# Nanobody substitutions at the surface of a DUF4177 domain

The site posed a mixed chemical problem: a phenylalanine-rich loop lay beside acidic and basic side chains and a β-strand, so a binder had to accommodate aromatic rings, charges and backbone polar groups together. The target was a DUF4177 domain-containing protein from the PVC group, and the binder was a nanobody. All structures and outcomes were predicted by computation, and none was tested experimentally.

Target sequence: MRLKWEYKTLKIPTDFGFFSGTDFDSDRLAELLNGQGSEGWELVSVFDIEKVKGGSKFVVAVMKRPSE

Starting nanobody: QVQLQESGGGLVQAGGSLRLSCAASGGTDLIEALAWFRQAPGKAREFAAGIRWSNGKTDYEDSVKGRFTISRDNAKNTMYLQMNSLKPEDTAVYYCAARVAIIEGRGAPPTKLDYWGKGTQVTVSS

Here is the predicted structure of the unmutated complex.
């Protein structure tokens, strides 16, 4: 049987806009990834991006799971 | 799809106390932070207090520090603002705001970065 893949992204803000400074909570990332994993999503890649116009930054997780 | 509902506003004498509530529903597993903003008559909306959802870390605007305490109830998806030693200058509409993680992809429902409640009026008489 040939596997087909579906993909999605999870974008987690690292700049909350309400608070001074930028912060990242690694325990929160693990919590979010575990929630996605319980639905069958496998992490493919993690990277950061800066929002257009220099606003909030994100950590982006690209995930896949079988679509069959 | 996150929905925020404020309550607890009202009229109070200077020196008094009020407790505001913000109940969150819909997509609450994606909430990263909640905050209270306020808008006094004729002024811009300004940050008052915020709380990180995952670890409970708080931040306060200087003029409310020591008088306001933000807290959360993990089981109820509800944030609170305990407002003590209220002054006439605290008179404003108080808004609950949420910042959320974003899911994008084929078939994913649309999400926004920030969600706002409709506000609750707090009036402090002299």
């Amino acid at each position: 049987m040939r596997l087909k893949w579906e993909y999605k992204t999870l974008k987690i803000p690292t700049d909350f806009g309400f608070f001074s400074g930028t912060d990242f909570d690694s325990d929160r990332l693990a919590e979010l990834l575990n929630g996605q994993g319980s639905e069958g999503w496998e992490l493919v890649s993690v990277f950061d991006i800066e929002k257009v116009k220099g606003g909030s930054k994100f950590v982006v997780a690209v995930m896949k799971r079988p679509s069959e | 799809q996150v929905q925020l509902q404020e309550s607890g506003g009202g009229l109070v004498q200077a020196g008094g106390s009020l407790r505001l509530s913000c109940a969150a529903s819909g997509g609450t597993d994606l909430i990263e932070a909640l905050a209270w903003f306020r808008q006094a008559p004729g002024k811009a909306r300004e940050f008052a207090a915020g709380i990180r959802w995952s670890n409970g870390k708080t931040d306060y605007e200087d003029s409310v520090k020591g008088r306001f305490t933000i807290s959360r109830d993990n089981a109820k998806n509800t944030m609170y603002l305990q407002m003590n030693s209220l002054k006439p200058e605290d008179t404003a509409v108080y808004y609950c705001a949420a910042r959320v993680a974003i899911i994008e992809g084929r078939g994913a429902p649309p999400t926004k970065l920030d969600y706002w409640g409709k506000g609750t009026q707090v009036t402090v008489s002299s």

Residues were numbered sequentially along each chain, without an antibody numbering scheme. In the starting model, CDR3 ran along the target strand at T9 and K11, while CDR and framework side chains surrounded target F16, F18 and F19. CDR1 and CDR2 also met target D23, D25 and helical R28. Each mutant was made from, and compared with, the best design so far, termed the baseline.

## 1. E32->Q/R52->I/V100->S/D114->Y

This mutant was predicted to be neutral, and the baseline stood. Binder positions 32 (CDR1) and 52 (CDR2) lost their salt bridges to target R28 and D23, respectively, but still packed against target F16. Binder I52 also reached target F19, and Y114 in CDR3 met target F18. Either the salt bridges contributed little or new contacts offset their loss.

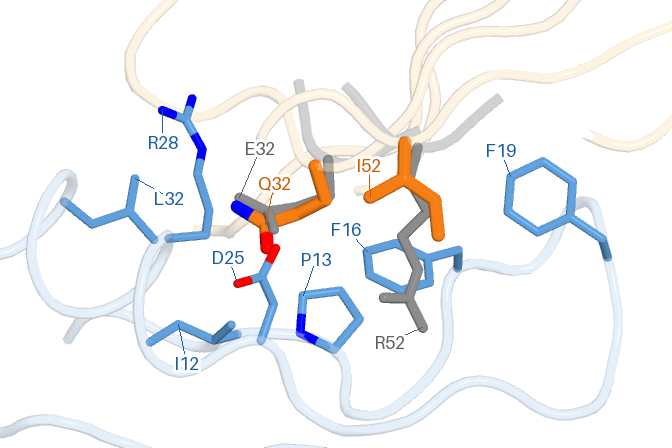
E32->Q and R52->I near target F16, F19 and R28, with old side chains gray, new ones orange and target residues blue. Throughout, dashed lines are the polar contacts of just the one model drawn; the text goes by what most predictions agree on, which may be fewer bonds.

## 2. S54->T/E104->L/L113->F

The mutant ranked far worse and was discarded. In the baseline, binder S54 hydrogen-bonded to target D25, E104 paired with the backbone of target T9, and L113 rested against target P13 and F58. No reliable complex was modelled for the mutant, so the damage could not be traced to any one site.

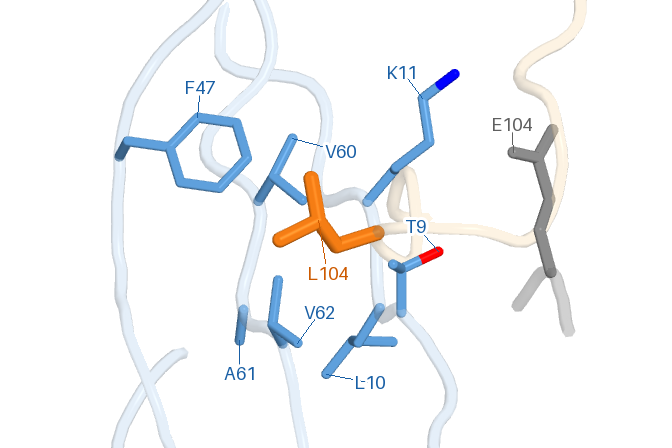
E104->L, overlaid on the baseline pose, near target T9, L10 and K11.

## 3. R99->N/I102->Q/I103->L

These CDR3 substitutions underperformed in silico and were dropped. Binder R99 had lain across target P13, F16 and F18 while hydrogen-bonding to the loop backbone, and I102 had paired with target K11 and packed against F58. The mutant's placement was uncertain, but asparagine's shorter reach and glutamine's polarity were plausible liabilities.

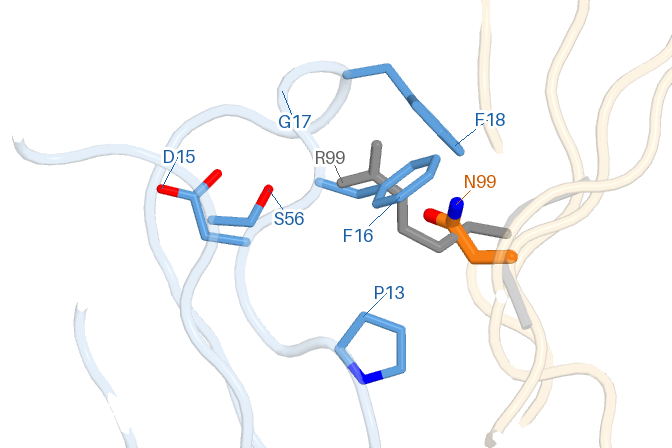
R99->N beside target P13, D15, F16, G17 and F18.

## 4. L34->M

The ranking was essentially unchanged, and the substitution was not kept. Binder L34 in CDR1 only grazed target F18, and methionine made similarly marginal contact with F18 and F19. Exchanging similar hydrophobic side chains at the fringe apparently mattered little.

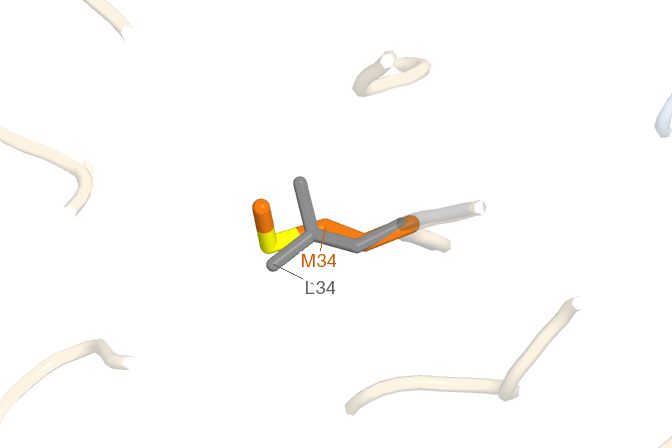
L34->M, with no target residue close enough to be drawn.

## 5. A101->V

This substitution was predicted to be strongly beneficial and gave the new baseline. Alanine at this CDR3 position had packed only against target I12, whereas valine also reached L10 on the strand and L32 on the helix. Its added methyl groups probably filled a hydrophobic recess between these target elements, outweighing the loss of binder R52's packing against target D23.

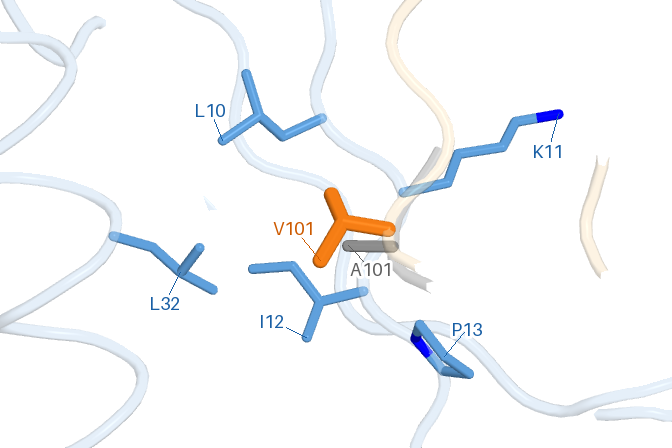
A101->V among target L10, I12 and L32.

## 6. D29->E/N55->L/T58->N

The mutant ranked level with the baseline, which was retained. Binder position 29 in CDR1 bonded to target R28 through its backbone, an interaction available to either acid. In CDR2, L55 packed against target D25 and N58 brushed target F19, with no net benefit.

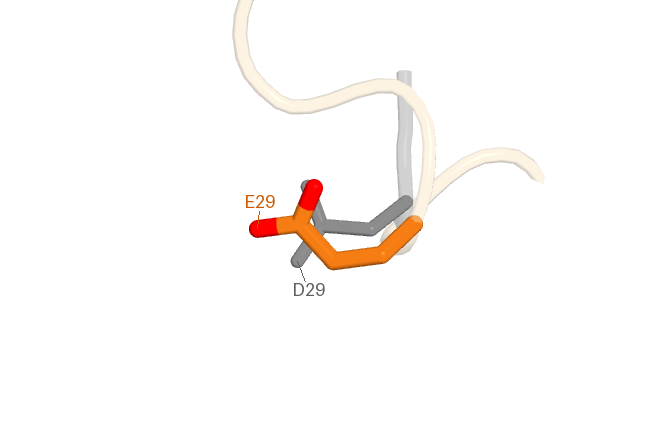
D29->E, with no target residue near enough to appear.

## 7. L34->A/I51->V/I102->F/L113->I

This combination was predicted to bind much worse and was rejected. Binder L34 and I51 had had little or no target contact, whereas I102 and L113 had both packed against target F58. Reshaping that pair may have spoiled the fit, although trimming the other two could have loosened the nanobody itself. No dependable pose emerged to distinguish these explanations.

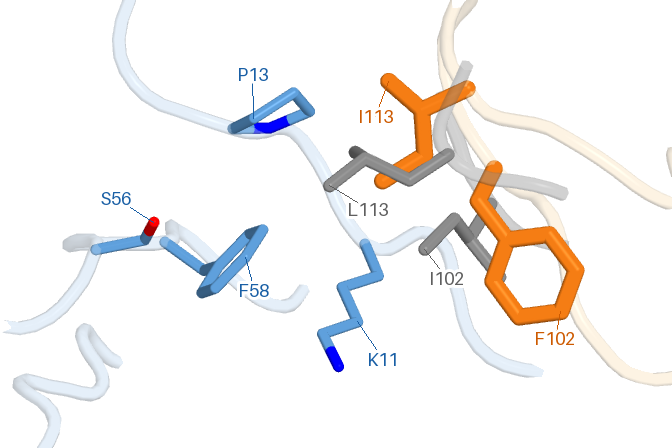
I102->F and L113->I near target K11, P13 and F58.

## 8. A33->G/L34->Y/N55->S

The substitutions were predicted to be deleterious and were not adopted. Binder A33 had packed against target F16, which G33 and Y34 only skimmed, and position 55 remained peripheral. Binder A35 picked up contact with F16, while R52 lost its packing there and bonded to the backbone of target T14. Removing the alanine methyl may have unsettled the ring's seating.

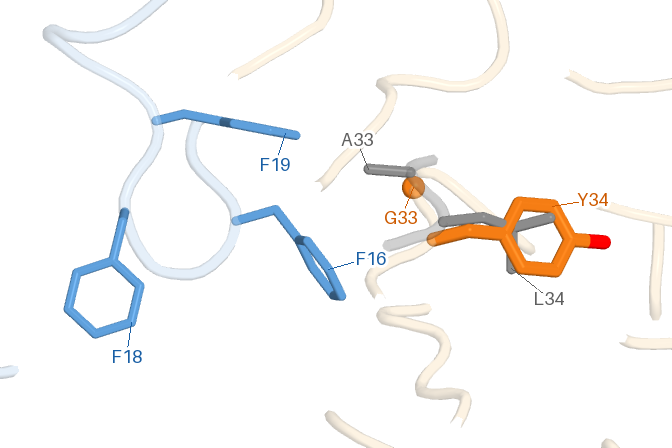
A33->G and L34->Y beside target F16, F18 and F19.

## 9. A33->S

The mutant ranked worse, leaving the baseline in place. Serine still packed against target F16, but its hydroxyl gained no hydrogen bond to the target. Binder R52 again lost contact with that ring, while A35 and A97 gained it. In these surroundings, an unpaired polar group may have been a poor neighbour for phenylalanine.

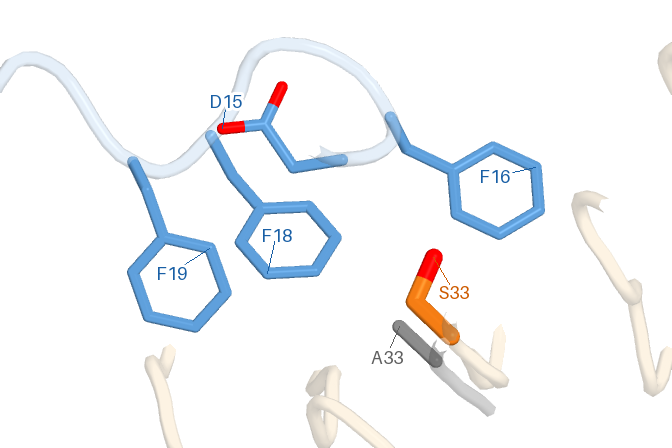
A33->S near target D15, F16, F18 and F19.

## 10. G50->W/S54->E/I103->Q/L113->K

This mutant underperformed heavily in silico and was set aside. Its binding mode could not be established, leaving several possible causes. Tryptophan added great bulk to CDR2 near target F19, glutamate replaced a hydrogen-bond partner of acidic target D25, and lysine put a charge where leucine had met target P13 and F58.

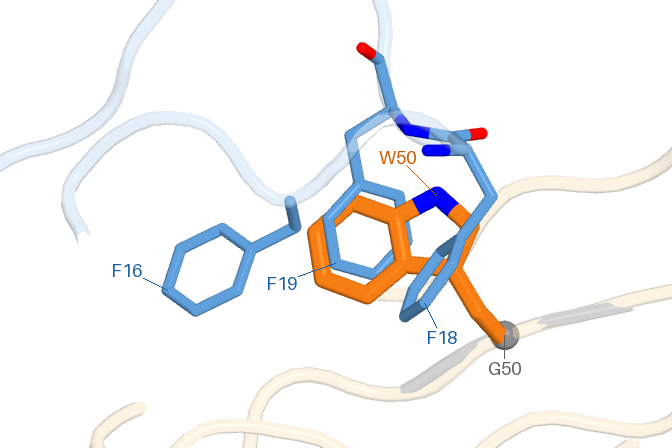
G50->W, superimposed on the baseline pose, near target F16, F18 and F19.

## 11. I31->W/I51->M/R52->M/V101->Y

A far worse ranking ruled this mutant out. Binder I31 had bonded through its backbone to target R28, and R52 had contacted target F16, F19 and D23. Tyrosine was plausibly too large for the recess occupied by binder V101, but without a trustworthy pose no substitution could be singled out.

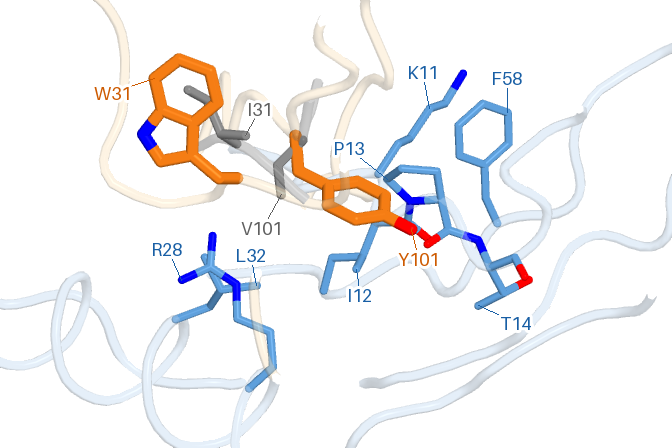
V101->Y and I31->W, placed on the baseline pose, near target I12, R28 and L32.

## 12. E32->L/A33->S/D59->K/I103->V

The mutant outperformed the baseline in silico and replaced it. Binder L32 gave up the salt bridge to target R28 and packed against target I12, P13 and F16, a nonpolar patch suited to leucine. Binder S33 now hydrogen-bonded to the backbone of target F16, and R52 and R99 gained bonds to the same loop. Binder K59 preserved packing against target F19, V103 stayed marginal, and L113 lost contact with target F58.

Because A33->S alone had ranked worse, its value may have depended on neighbours that let the hydroxyl find a partner.

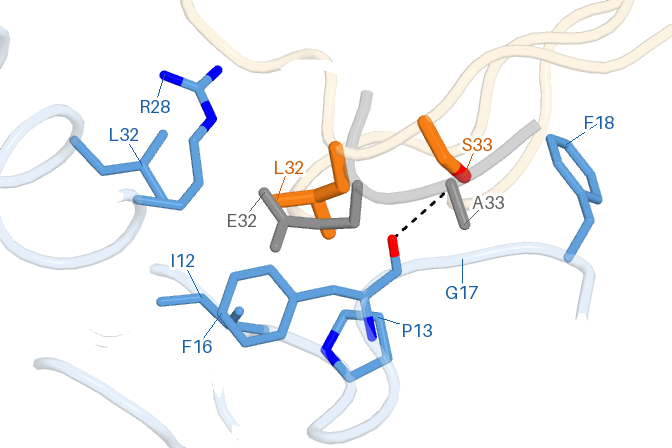
E32->L and A33->S beside target I12, P13, F16 and R28.

## 13. L30->Y/I31->W/V101->L/R106->P

These substitutions were predicted to be strongly deleterious and were abandoned. Binder Y30 gained a hydrogen bond to target Q36, W31 kept the backbone bond to target R28, and L101 added target K11 to valine's contacts. These contacts did not explain the decline. Leucine might have overfilled the recess, or proline distorted CDR3. I31->W had also accompanied V101->Y, so their effects remained entangled.

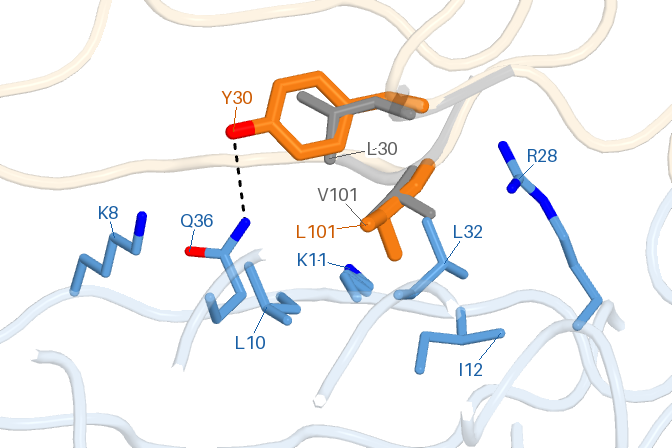
V101->L and L30->Y near target L10, I12, L32 and Q36.

## 14. R52->L/R99->F/I102->W/R106->N

Predicted binding was much worse, so the baseline was kept. Binder L52 and F99 still packed against the target loop but could not donate the arginines' hydrogen bonds to the backbone of target D15 and G17. Binder W102 retained its pairing with target K11. Binder A35 and F47 lost packing against target F18 and F19, respectively, suggesting a less favourable seating of the loop despite new polar contacts from binder K59.

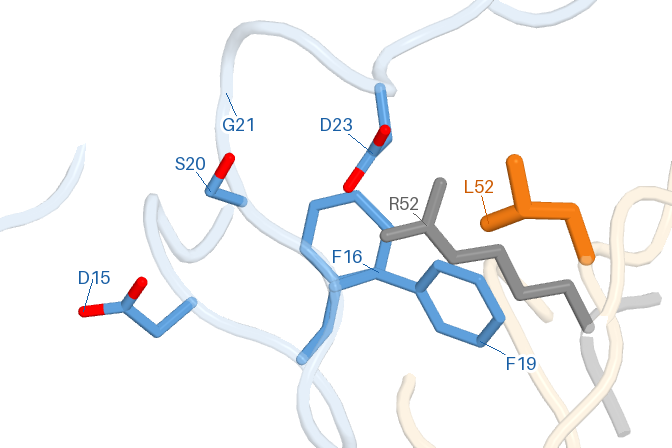
R52->L near target D15, F16, F19 and D23.

## 15. K59->L/R99->N/L113->I

This mutant ranked far below the baseline and was not pursued. Binder L59 maintained contact with target F19, and N99 bonded to the backbone of target F18 instead of G17. Binder I113 lost leucine's packing against target P13, while F47, R52 and D114 also lost loop contacts. Shortening residue 99 and moving the branch point of residue 113 may both have weakened support for the loop.

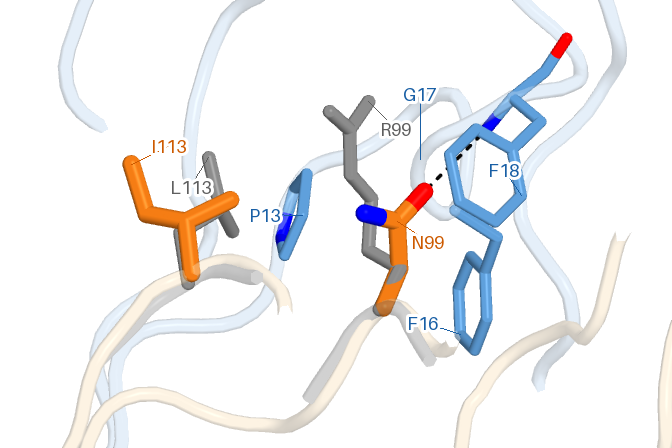
R99->N and L113->I near target P13, F16, G17 and F18.

## 16. G50->L/R52->M/D114->E

The combination was predicted to be beneficial and became the baseline. Binder M52 packed against target F16 without arginine's backbone bond or F19 contact. Binder L50 only skirted target F18, and E114 packed against it as aspartate had. Elsewhere in CDR2, S54 switched its hydrogen bond from target D25 to E31, and N55 bonded to D25 through both backbone and side chain. This rearrangement may have supplied the gain, although no substitution was tested alone.

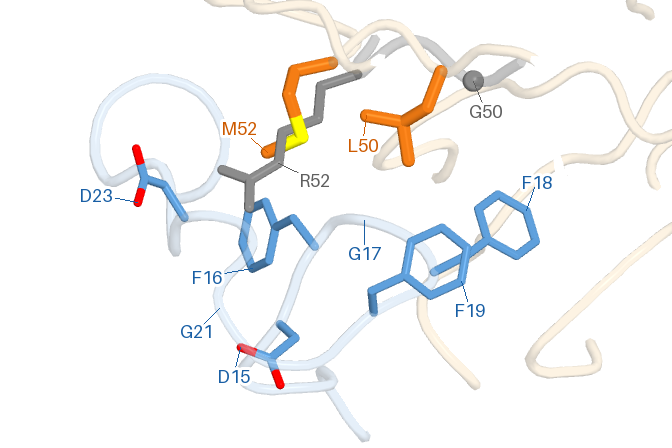
R52->M and G50->L near target F16, F18, F19 and D23.

## 17. S33->A/S54->Y/K57->R/E114->Y

The mutant ranked much worse and was not carried forward. Binder A33 lost the hydrogen bond to target F16, R57 lost lysine's salt bridge to target D23, and Y114 no longer packed against target F18. Binder Y54 bonded to target R28 instead of E31, and R99 lost its bond to target G17. New packing elsewhere apparently failed to compensate for the disrupted polar contacts.

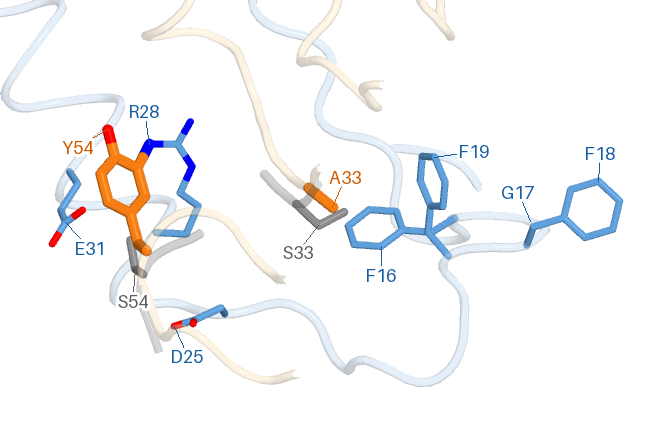
S54->Y and S33->A near target F16, D25, R28 and E31.

## The resulting design

Mutant 16 was the best design overall. It ranked far better than the starting nanobody, and its interface was predicted with confidence. It carried E32->L/A33->S/G50->L/R52->M/D59->K/A101->V/I103->V/D114->E.

Final sequence: QVQLQESGGGLVQAGGSLRLSCAASGGTDLILSLAWFRQAPGKAREFAALIMWSNGKTKYEDSVKGRFTISRDNAKNTMYLQMNSLKPEDTAVYYCAARVVIVEGRGAPPTKLEYWGKGTQVTVSS

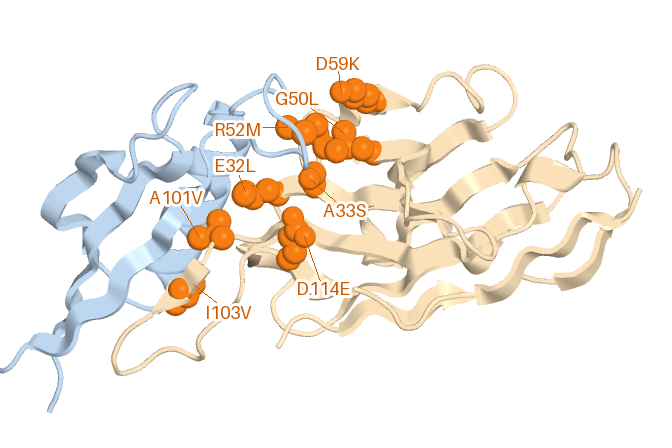
The final complex, with the target pale blue, the binder pale orange and side chains differing from the start as orange spheres.

## What the predictions favoured

The clearest preference was for a compact hydrophobe, valine, at binder position 101, against target L10, I12 and L32. Beyond it, binder I102, E104 and R106 paired backbone to backbone with target K11, T9 and Y7.

At the aromatic loop, the predictions favoured nonpolar cover: binder L32 and M52 on target F16, and framework F37 and F47 on target F18 and F19. Binder S33 and R99 bonded to the loop backbone, with serine useful only in a setting that gave it a partner. At the polar edge, the CDR1 backbone engaged target R28, while binder S54, N55 and K57 matched target E31, D25 and D23. The starting salt bridges from binder positions 32 and 52 appeared dispensable.

Every mutant that replaced binder S54, R99, I102 or L113, introduced tryptophan, or enlarged residue 101 beyond valine ranked worse. All carried several substitutions, so these were changes to avoid provisionally, without individual proof of harm.